Student: How can a helical binder cover an exposed strand, with its greasy side chains and polar backbone, while accommodating nearby charges? The target is the deaminase domain of the riboflavin biosynthesis protein RibD from Aquifex aeolicus.

Target: EIDKNYMKLALSLAKKRKGYTHPNPTVGAVVVKEGKIVGLGYHEKAGKPHAEVMALGQAGEKAKGATLYVTLEPCTHFGRTPPCTDAIIRSGIKRVVVATLDPNPLMSGKGVEKLRNAGIEVD

Starting 68-residue minibinder: DIEKKLKKLADKTIKLIKKNKSKKFINRAHNFLFIVFFLVIEAVEDKKIKRRLKRLKKRTMRKIDRLQ

Co-folded model of the target and the binder:
């Protein structure tokens, strides 16, 4: 129930400027600790730093033991920056709530698996 | 002046928290201001104004944290 409210916020960040048509997917992220928002992030373009990194950067040390809500499964591959899953693991996030798995069938589920293998609860 | 408007909103919100210190209300006020500051800071293009707003946000959120 509380998860649904924070995920709705993440989805609204992903759809910023609702009413504008965008062909590319947008990602939203919210970091919550003890009922308080400590980080917000969104991603406008594919290939740019992810919403998760933006939100975790705002949260700083408050990310330890927090819950991350993200609209799209965190990435596991290296690009110009380390994978988002590595950043999440290093931040001390305890729990991740994912709305949508990666639509690429070769990548789908790999982010969730990596987070779970690191001891993070994923829902 | 967006900085002045946000300062006014923050001060009003803190005044309301002092009148109603329930944990539920403080958390809702915290979350509301966090979201408002985030959206305004992201919309502002002037880097000097953006830095001033980030400092205002930081001071405001610390003040609310101290009110519990």
């Amino acid at each position: 129930e509380i998860d649904k409210n924070y995920m709705k916020l993440a989805l609204s960040l992903a759809k910023k400027r609702k009413g504008y048509t965008h062909p590319n997917p947008t990602v939203g992220a919210v970091v919550v600790k003890e009922g308080k928002i400590v980080g917000l992030g969104y991603h406008e373009k594919a290939g740019k730093p992810h919403a998760e990194v933006m939100a975790l950067g705002q949260a700083g040390e408050k990310a330890k033991g927090a819950t991350l809500y993200v609209t799209l499964e965190p990435c596991t591959h290296f690009g110009r920056t380390p994978p988002c899953t590595d950043a999440i693991i290093r931040s001390g996030i305890k729990r991740v709530v994912v709305a949508t798995l990666d639509p690429n069938p070769l990548m789908s589920g790999k982010g969730v698996e990596k987070l779970r293998n690191a001891g993070i609860e994923v829902d | 002046d967006i900085e002045k408007k946000l300062k006014k909103l923050a001060d009003k919100t803190i005044k309301l928290i002092k009148k109603n210190k329930s944990k539920k209300f403080i958390n809702r006020a915290h979350n509301f201001l966090f979201i408002v500051f985030f959206l305004v800071i992201e919309a502002v293009e002037d880097k000097k104004i953006k830095r001033r707003l980030k400092r205002l946000k930081k001071r405001t959120m610390r003040k609310i944290d101290r009110l519990q």

Tutor: The binder lays its second helix along target residues Lys36 to Tyr42. All structures and binding changes here are computed, not measured. Each variant mutates the template, the best binder so far.

Student: Would a variant with glutamine in place of Asn27, histidine in place of Phe34 and leucine in place of Ile35 outcompete the start?

Tutor: No, it is predicted to lose badly, with no reliable pose. Phe34 covers target Ile37 through Leu40, so polar histidine may be a poor substitute, though no mutation is isolated.

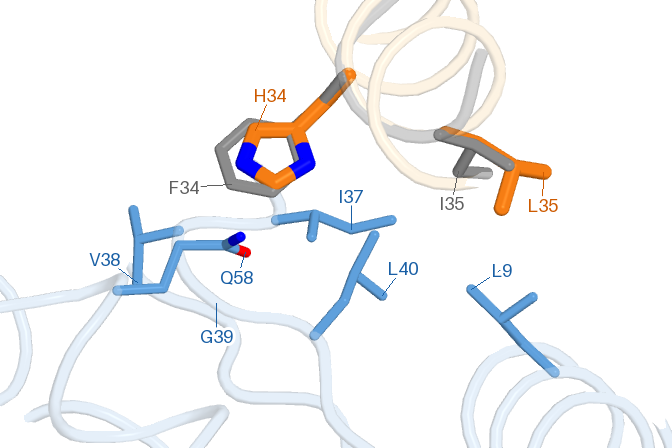
Histidine 34 and leucine 35 near target Leu9, Ile37 and Leu40, with old side chains gray, new ones orange and target residues blue. The close-ups each come from a single predicted structure, whose polar contacts are dashed; the text follows the consensus of the predictions, so the two can differ.

Student: How would binding shift with serine in place of Ala10, valine in place of Ile35 and Met61, and glutamate in place of Leu39?

Tutor: It would probably strengthen, and this becomes the template. Val35 keeps target Leu9 but releases its Ile37, while binder Asn31 gains a hydrogen bond to target Tyr6. Glu39 grazes target Lys16, whose charge may suit it. Val61 brushes target Lys62, and Ser10 makes no lasting contact.

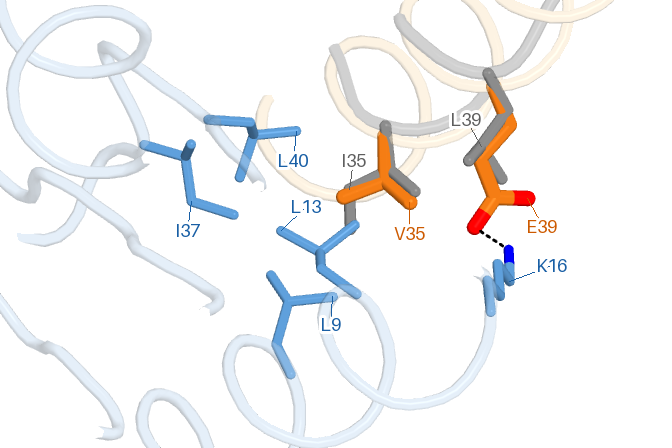
Valine 35 and glutamate 39 near target Leu9, Leu13 and Lys16.

Student: What do arginine in place of Lys15, glutamine in place of Ala29 and glycine in place of Ala43 do to the complex?

Tutor: They strengthen it slightly in the prediction and are carried forward. None steadily touches the target, so contacts don't explain the gain.

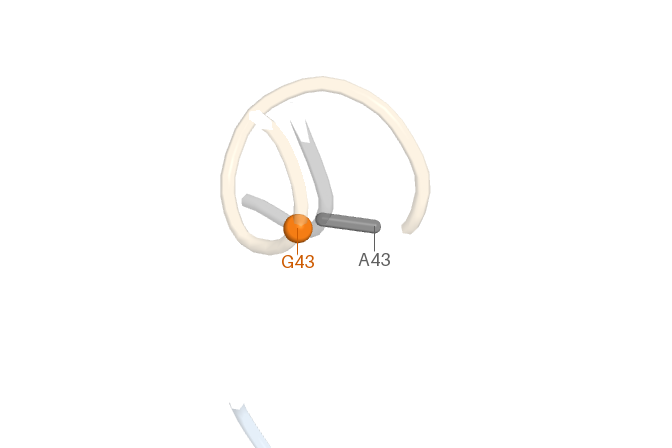
Glycine in place of Ala43, with no target residue nearby.

Student: Would methionine in place of Asp1 and Leu6, with valine in place of Thr13, beat the template?

Tutor: Plausibly not; the predictions look evenly matched, so the template stays. All three lie off the interface, in or just before the first helix.

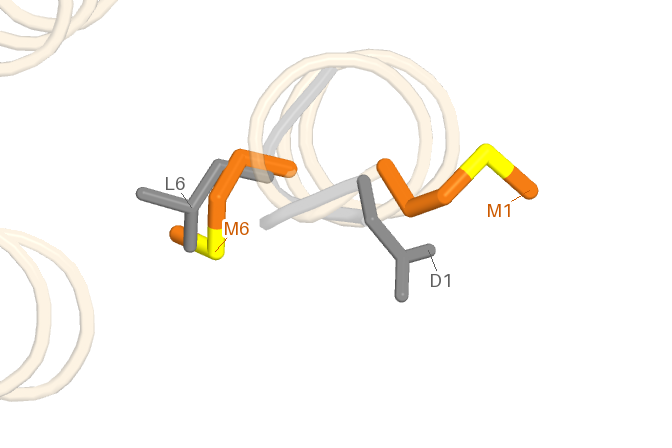
Methionines 1 and 6, with no target residue nearby.

Student: How would binding shift with methionine in place of His30, leucine in place of Phe34, tryptophan in place of Val35 and aspartate in place of Glu39?

Tutor: It would likely weaken sharply, and no convincing pose emerges. The template's His30 hydrogen-bonds to the backbone of target Ile37, which methionine's side chain cannot mimic. Tryptophan may also crowd target Leu9.

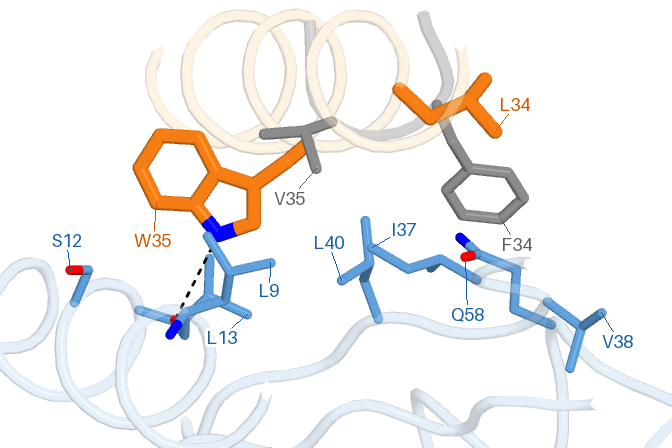
Tryptophan 35 and leucine 34 near target Leu9, Leu13 and Ile37.

Student: What do tryptophan in place of Asn27, tyrosine in place of His30 and aspartate in place of Asn31 do to the complex?

Tutor: They greatly weaken predicted binding, leaving the pose uncertain. The original trio hydrogen-bonds to the target backbone at Glu34, Gly35 and Ile37. Larger rings and a new charge may disrupt that arrangement.

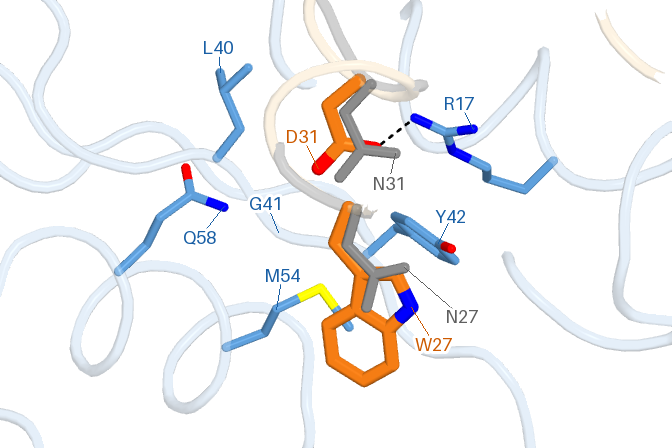
Aspartate 31 and tryptophan 27 near target Arg17, Leu40 and Tyr42, with the old binder laid onto the new pose.

Student: Would aspartate in place of Asn31 and Val61, with isoleucine in place of Phe34, outcompete the template?

Tutor: No, it is expected to lose heavily, with no trustworthy placement. Aspartate lacks asparagine's hydrogen-bond donor, and isoleucine lacks the ring that covers the strand. Either could matter, as could the change beside target Lys62.

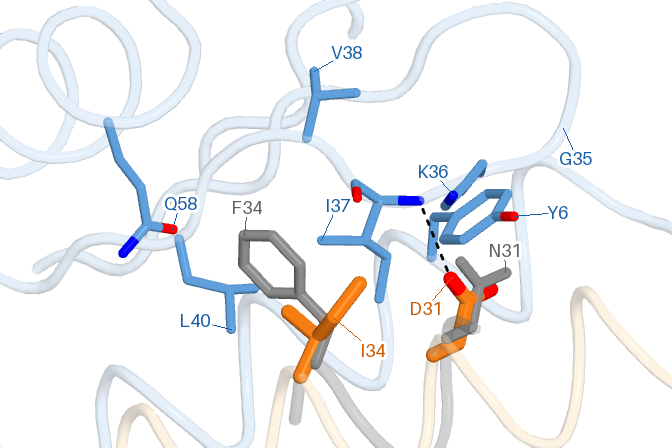
Aspartate 31 and isoleucine 34 near target Tyr6, Ile37 and Leu40.

Student: How would binding respond to serine in place of Asn27, tryptophan in place of His30 and aspartate in place of Glu39?

Tutor: It would likely weaken. Trp30 preserves histidine's contacts and Asp39 forms a salt bridge with target Arg17. But Ser27, perhaps too short, loses the hydrogen bond to target Glu34's backbone, and binder Asp65 loses its bridge to target Lys36.

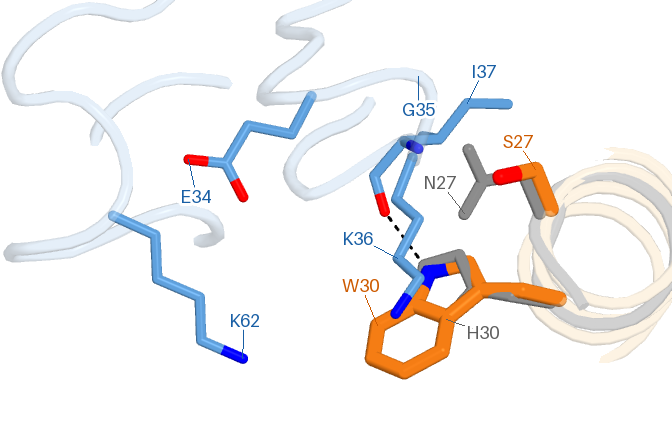
Serine 27 and tryptophan 30 near target Glu34, Lys36 and Ile37.

Student: What do glutamate in place of Lys18, isoleucine in place of Val35 and alanine in place of Gly43 do to the complex?

Tutor: They weaken it slightly in the model. Ile35 regains target Ile37, while the other two make no steady contact. Binder Asn31 slips off target Lys36, but contacts form elsewhere, leaving the cause unclear.

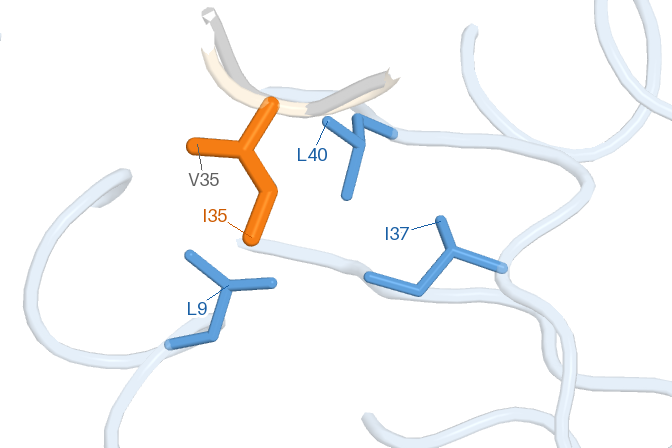
Isoleucine 35 near target Leu9, Ile37 and Leu40.

Student: Would isoleucine in place of Phe34, tyrosine in place of Glu42 and asparagine in place of Glu45 beat the template?

Tutor: No, this variant is predicted to lose. The new tyrosine reaches target Arg17, Tyr20 and His22, and Asn45 gives up only a glancing contact. However, Ile34 drops target Val38 and Gly39, and binder Phe38 leaves target Met54 and Gln58. Peripheral gains apparently cannot replace central packing.

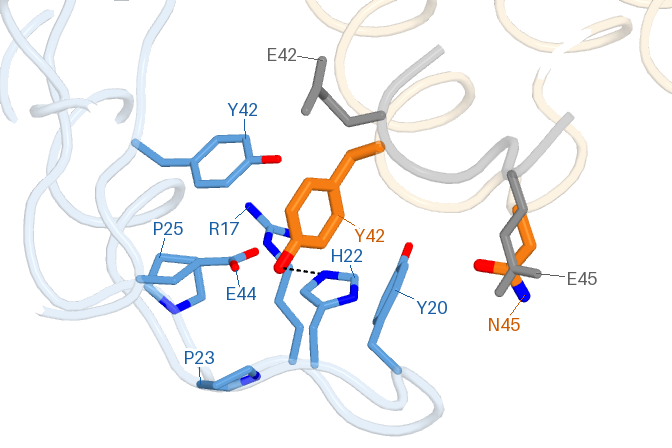
Tyrosine 42 and asparagine 45 near target Arg17, His22 and Tyr42.

Student: How would binding shift with valine in place of Phe34, tyrosine in place of Phe38, isoleucine in place of Glu42 and threonine in place of Lys57?

Tutor: It would likely weaken greatly. Val34 reaches only target Ile37. Tyr38 gains hydrogen bonds but loses target Leu13 and Met54, suggesting that nonpolar coverage matters more. Ile42 cannot hydrogen-bond to target Tyr42, and position 57 stops brushing target Gln58.

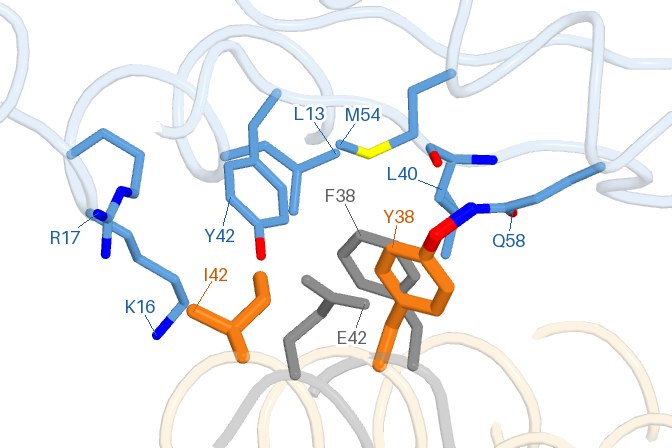
Tyrosine 38 and isoleucine 42 near target Leu13, Tyr42 and Met54.

Student: What does arginine in place of Lys48 and Lys58, with glutamate in place of Lys63, do to the complex?

Tutor: It slightly strengthens computed binding, giving a new template. These third-helix positions have no stable target contact before or after, so the reason is unclear.

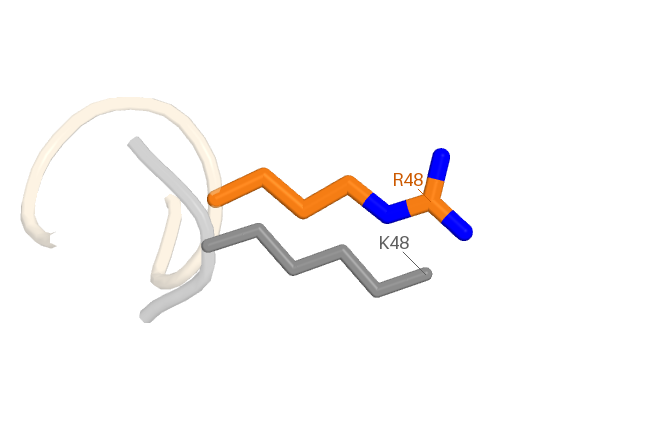
Arginine in place of Lys48, with no target residue nearby.

Student: Would methionine in place of Leu6, aspartate in place of Asn31 and isoleucine in place of Val35 outcompete this template?

Tutor: No, the prediction has it losing. Met6 stays off the interface and Ile35 adds target Ile37. Asp31 keeps hydrogen bonds to target Tyr6 and Ile37 but loses the one to target Gly35, plausibly because that backbone needs a donor. Binder Asn27 also loses its backbone bond.

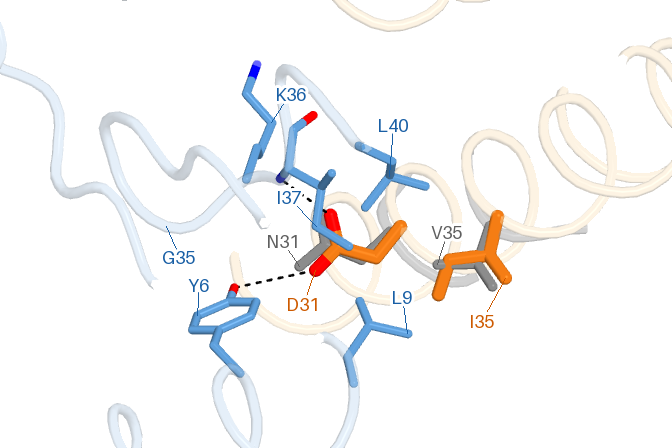
Aspartate 31 and isoleucine 35 near target Tyr6, Gly35 and Ile37.

Student: How would binding change with tyrosine in place of Asn27 and Phe34, and tryptophan in place of Phe38?

Tutor: It would likely fall steeply. Tyr27 keeps its backbone bond, and Tyr34 adds hydrogen bonds while leaving target Gly39. Trp38 loses target Met54 and Gln58, so the bigger ring may fit poorly, though contacts only partly explain such a drop.

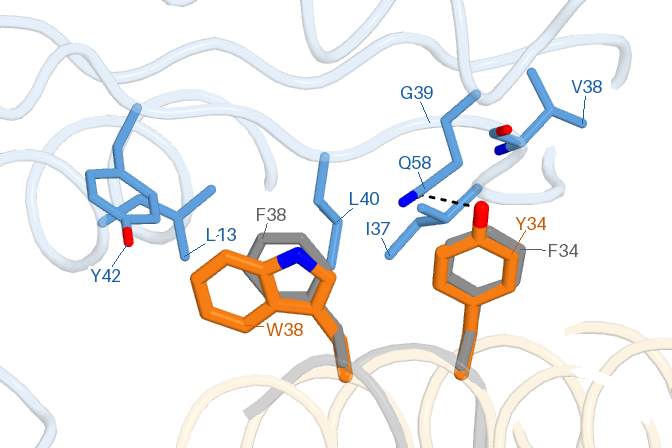
Tyrosine 34 and tryptophan 38 near target Val38, Leu40 and Gln58.

Student: What do methionine in place of Leu6, lysine in place of Leu16, isoleucine in place of Val35 and aspartate in place of Glu39 do to the complex?

Tutor: Nothing notable is predicted, so the template stays. The first two lie off the interface, Ile35 again adds target Ile37, and Asp39 moves the salt bridge from target Lys16 to Arg17. Either acid seems acceptable.

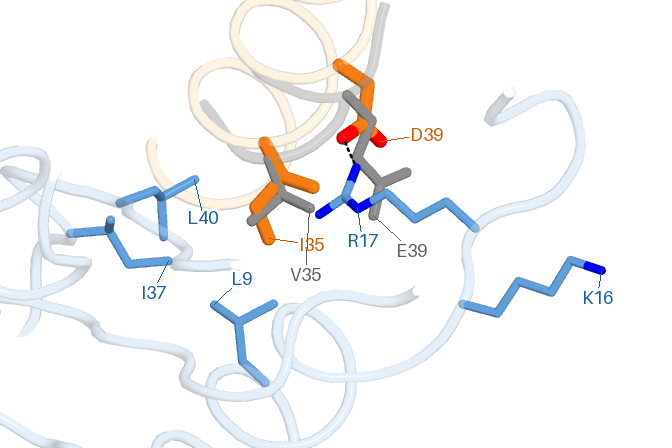
Isoleucine 35 and aspartate 39 near target Leu9, Lys16 and Arg17.

Student: Which design is best overall?

Tutor: The current template, predicted to bind far better than the start, with moderate confidence in its interface. It carries Ser10, Arg15, Gln29, Val35, Glu39, Gly43, Arg48, Arg58, Val61 and Glu63.

Its sequence: DIEKKLKKLSDKTIRLIKKNKSKKFINRQHNFLFVVFFEVIEGVEDKRIKRRLKRLKRRTVREIDRLQ

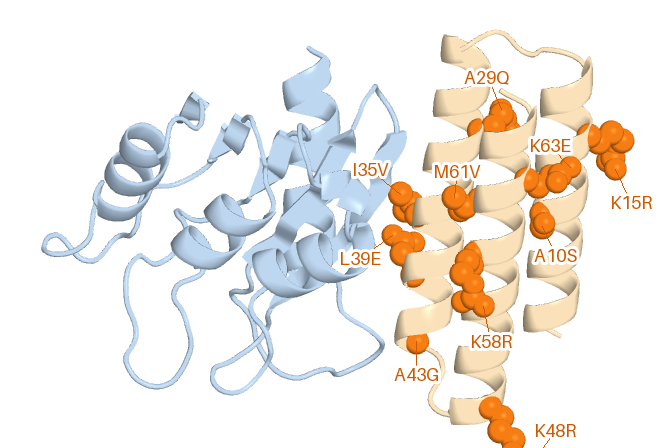
The final complex, with the target pale blue, the binder pale orange and side chains differing from the start as orange spheres.

Student: What does this target want from a binder?

Tutor: The predictions favor phenylalanine at binder positions 34 and 38, the first covering target Ile37 through Leu40, the second reaching target Leu13, Tyr42 and Met54. They favor Asn27, His30 and Asn31 for hydrogen bonding to the target backbone, and a compact hydrophobic residue at 35 against target Leu9. Around that core, an acid at 39 meets target Lys16 or Arg17, Glu42 bonds to target Tyr42, and Asp65 pairs with target Lys36 and Lys62.

They disfavor shrinking, enlarging or adding polarity to the two phenylalanines, and placing aspartate at 31. Because the mutations come in groups, each single-position preference remains an inference.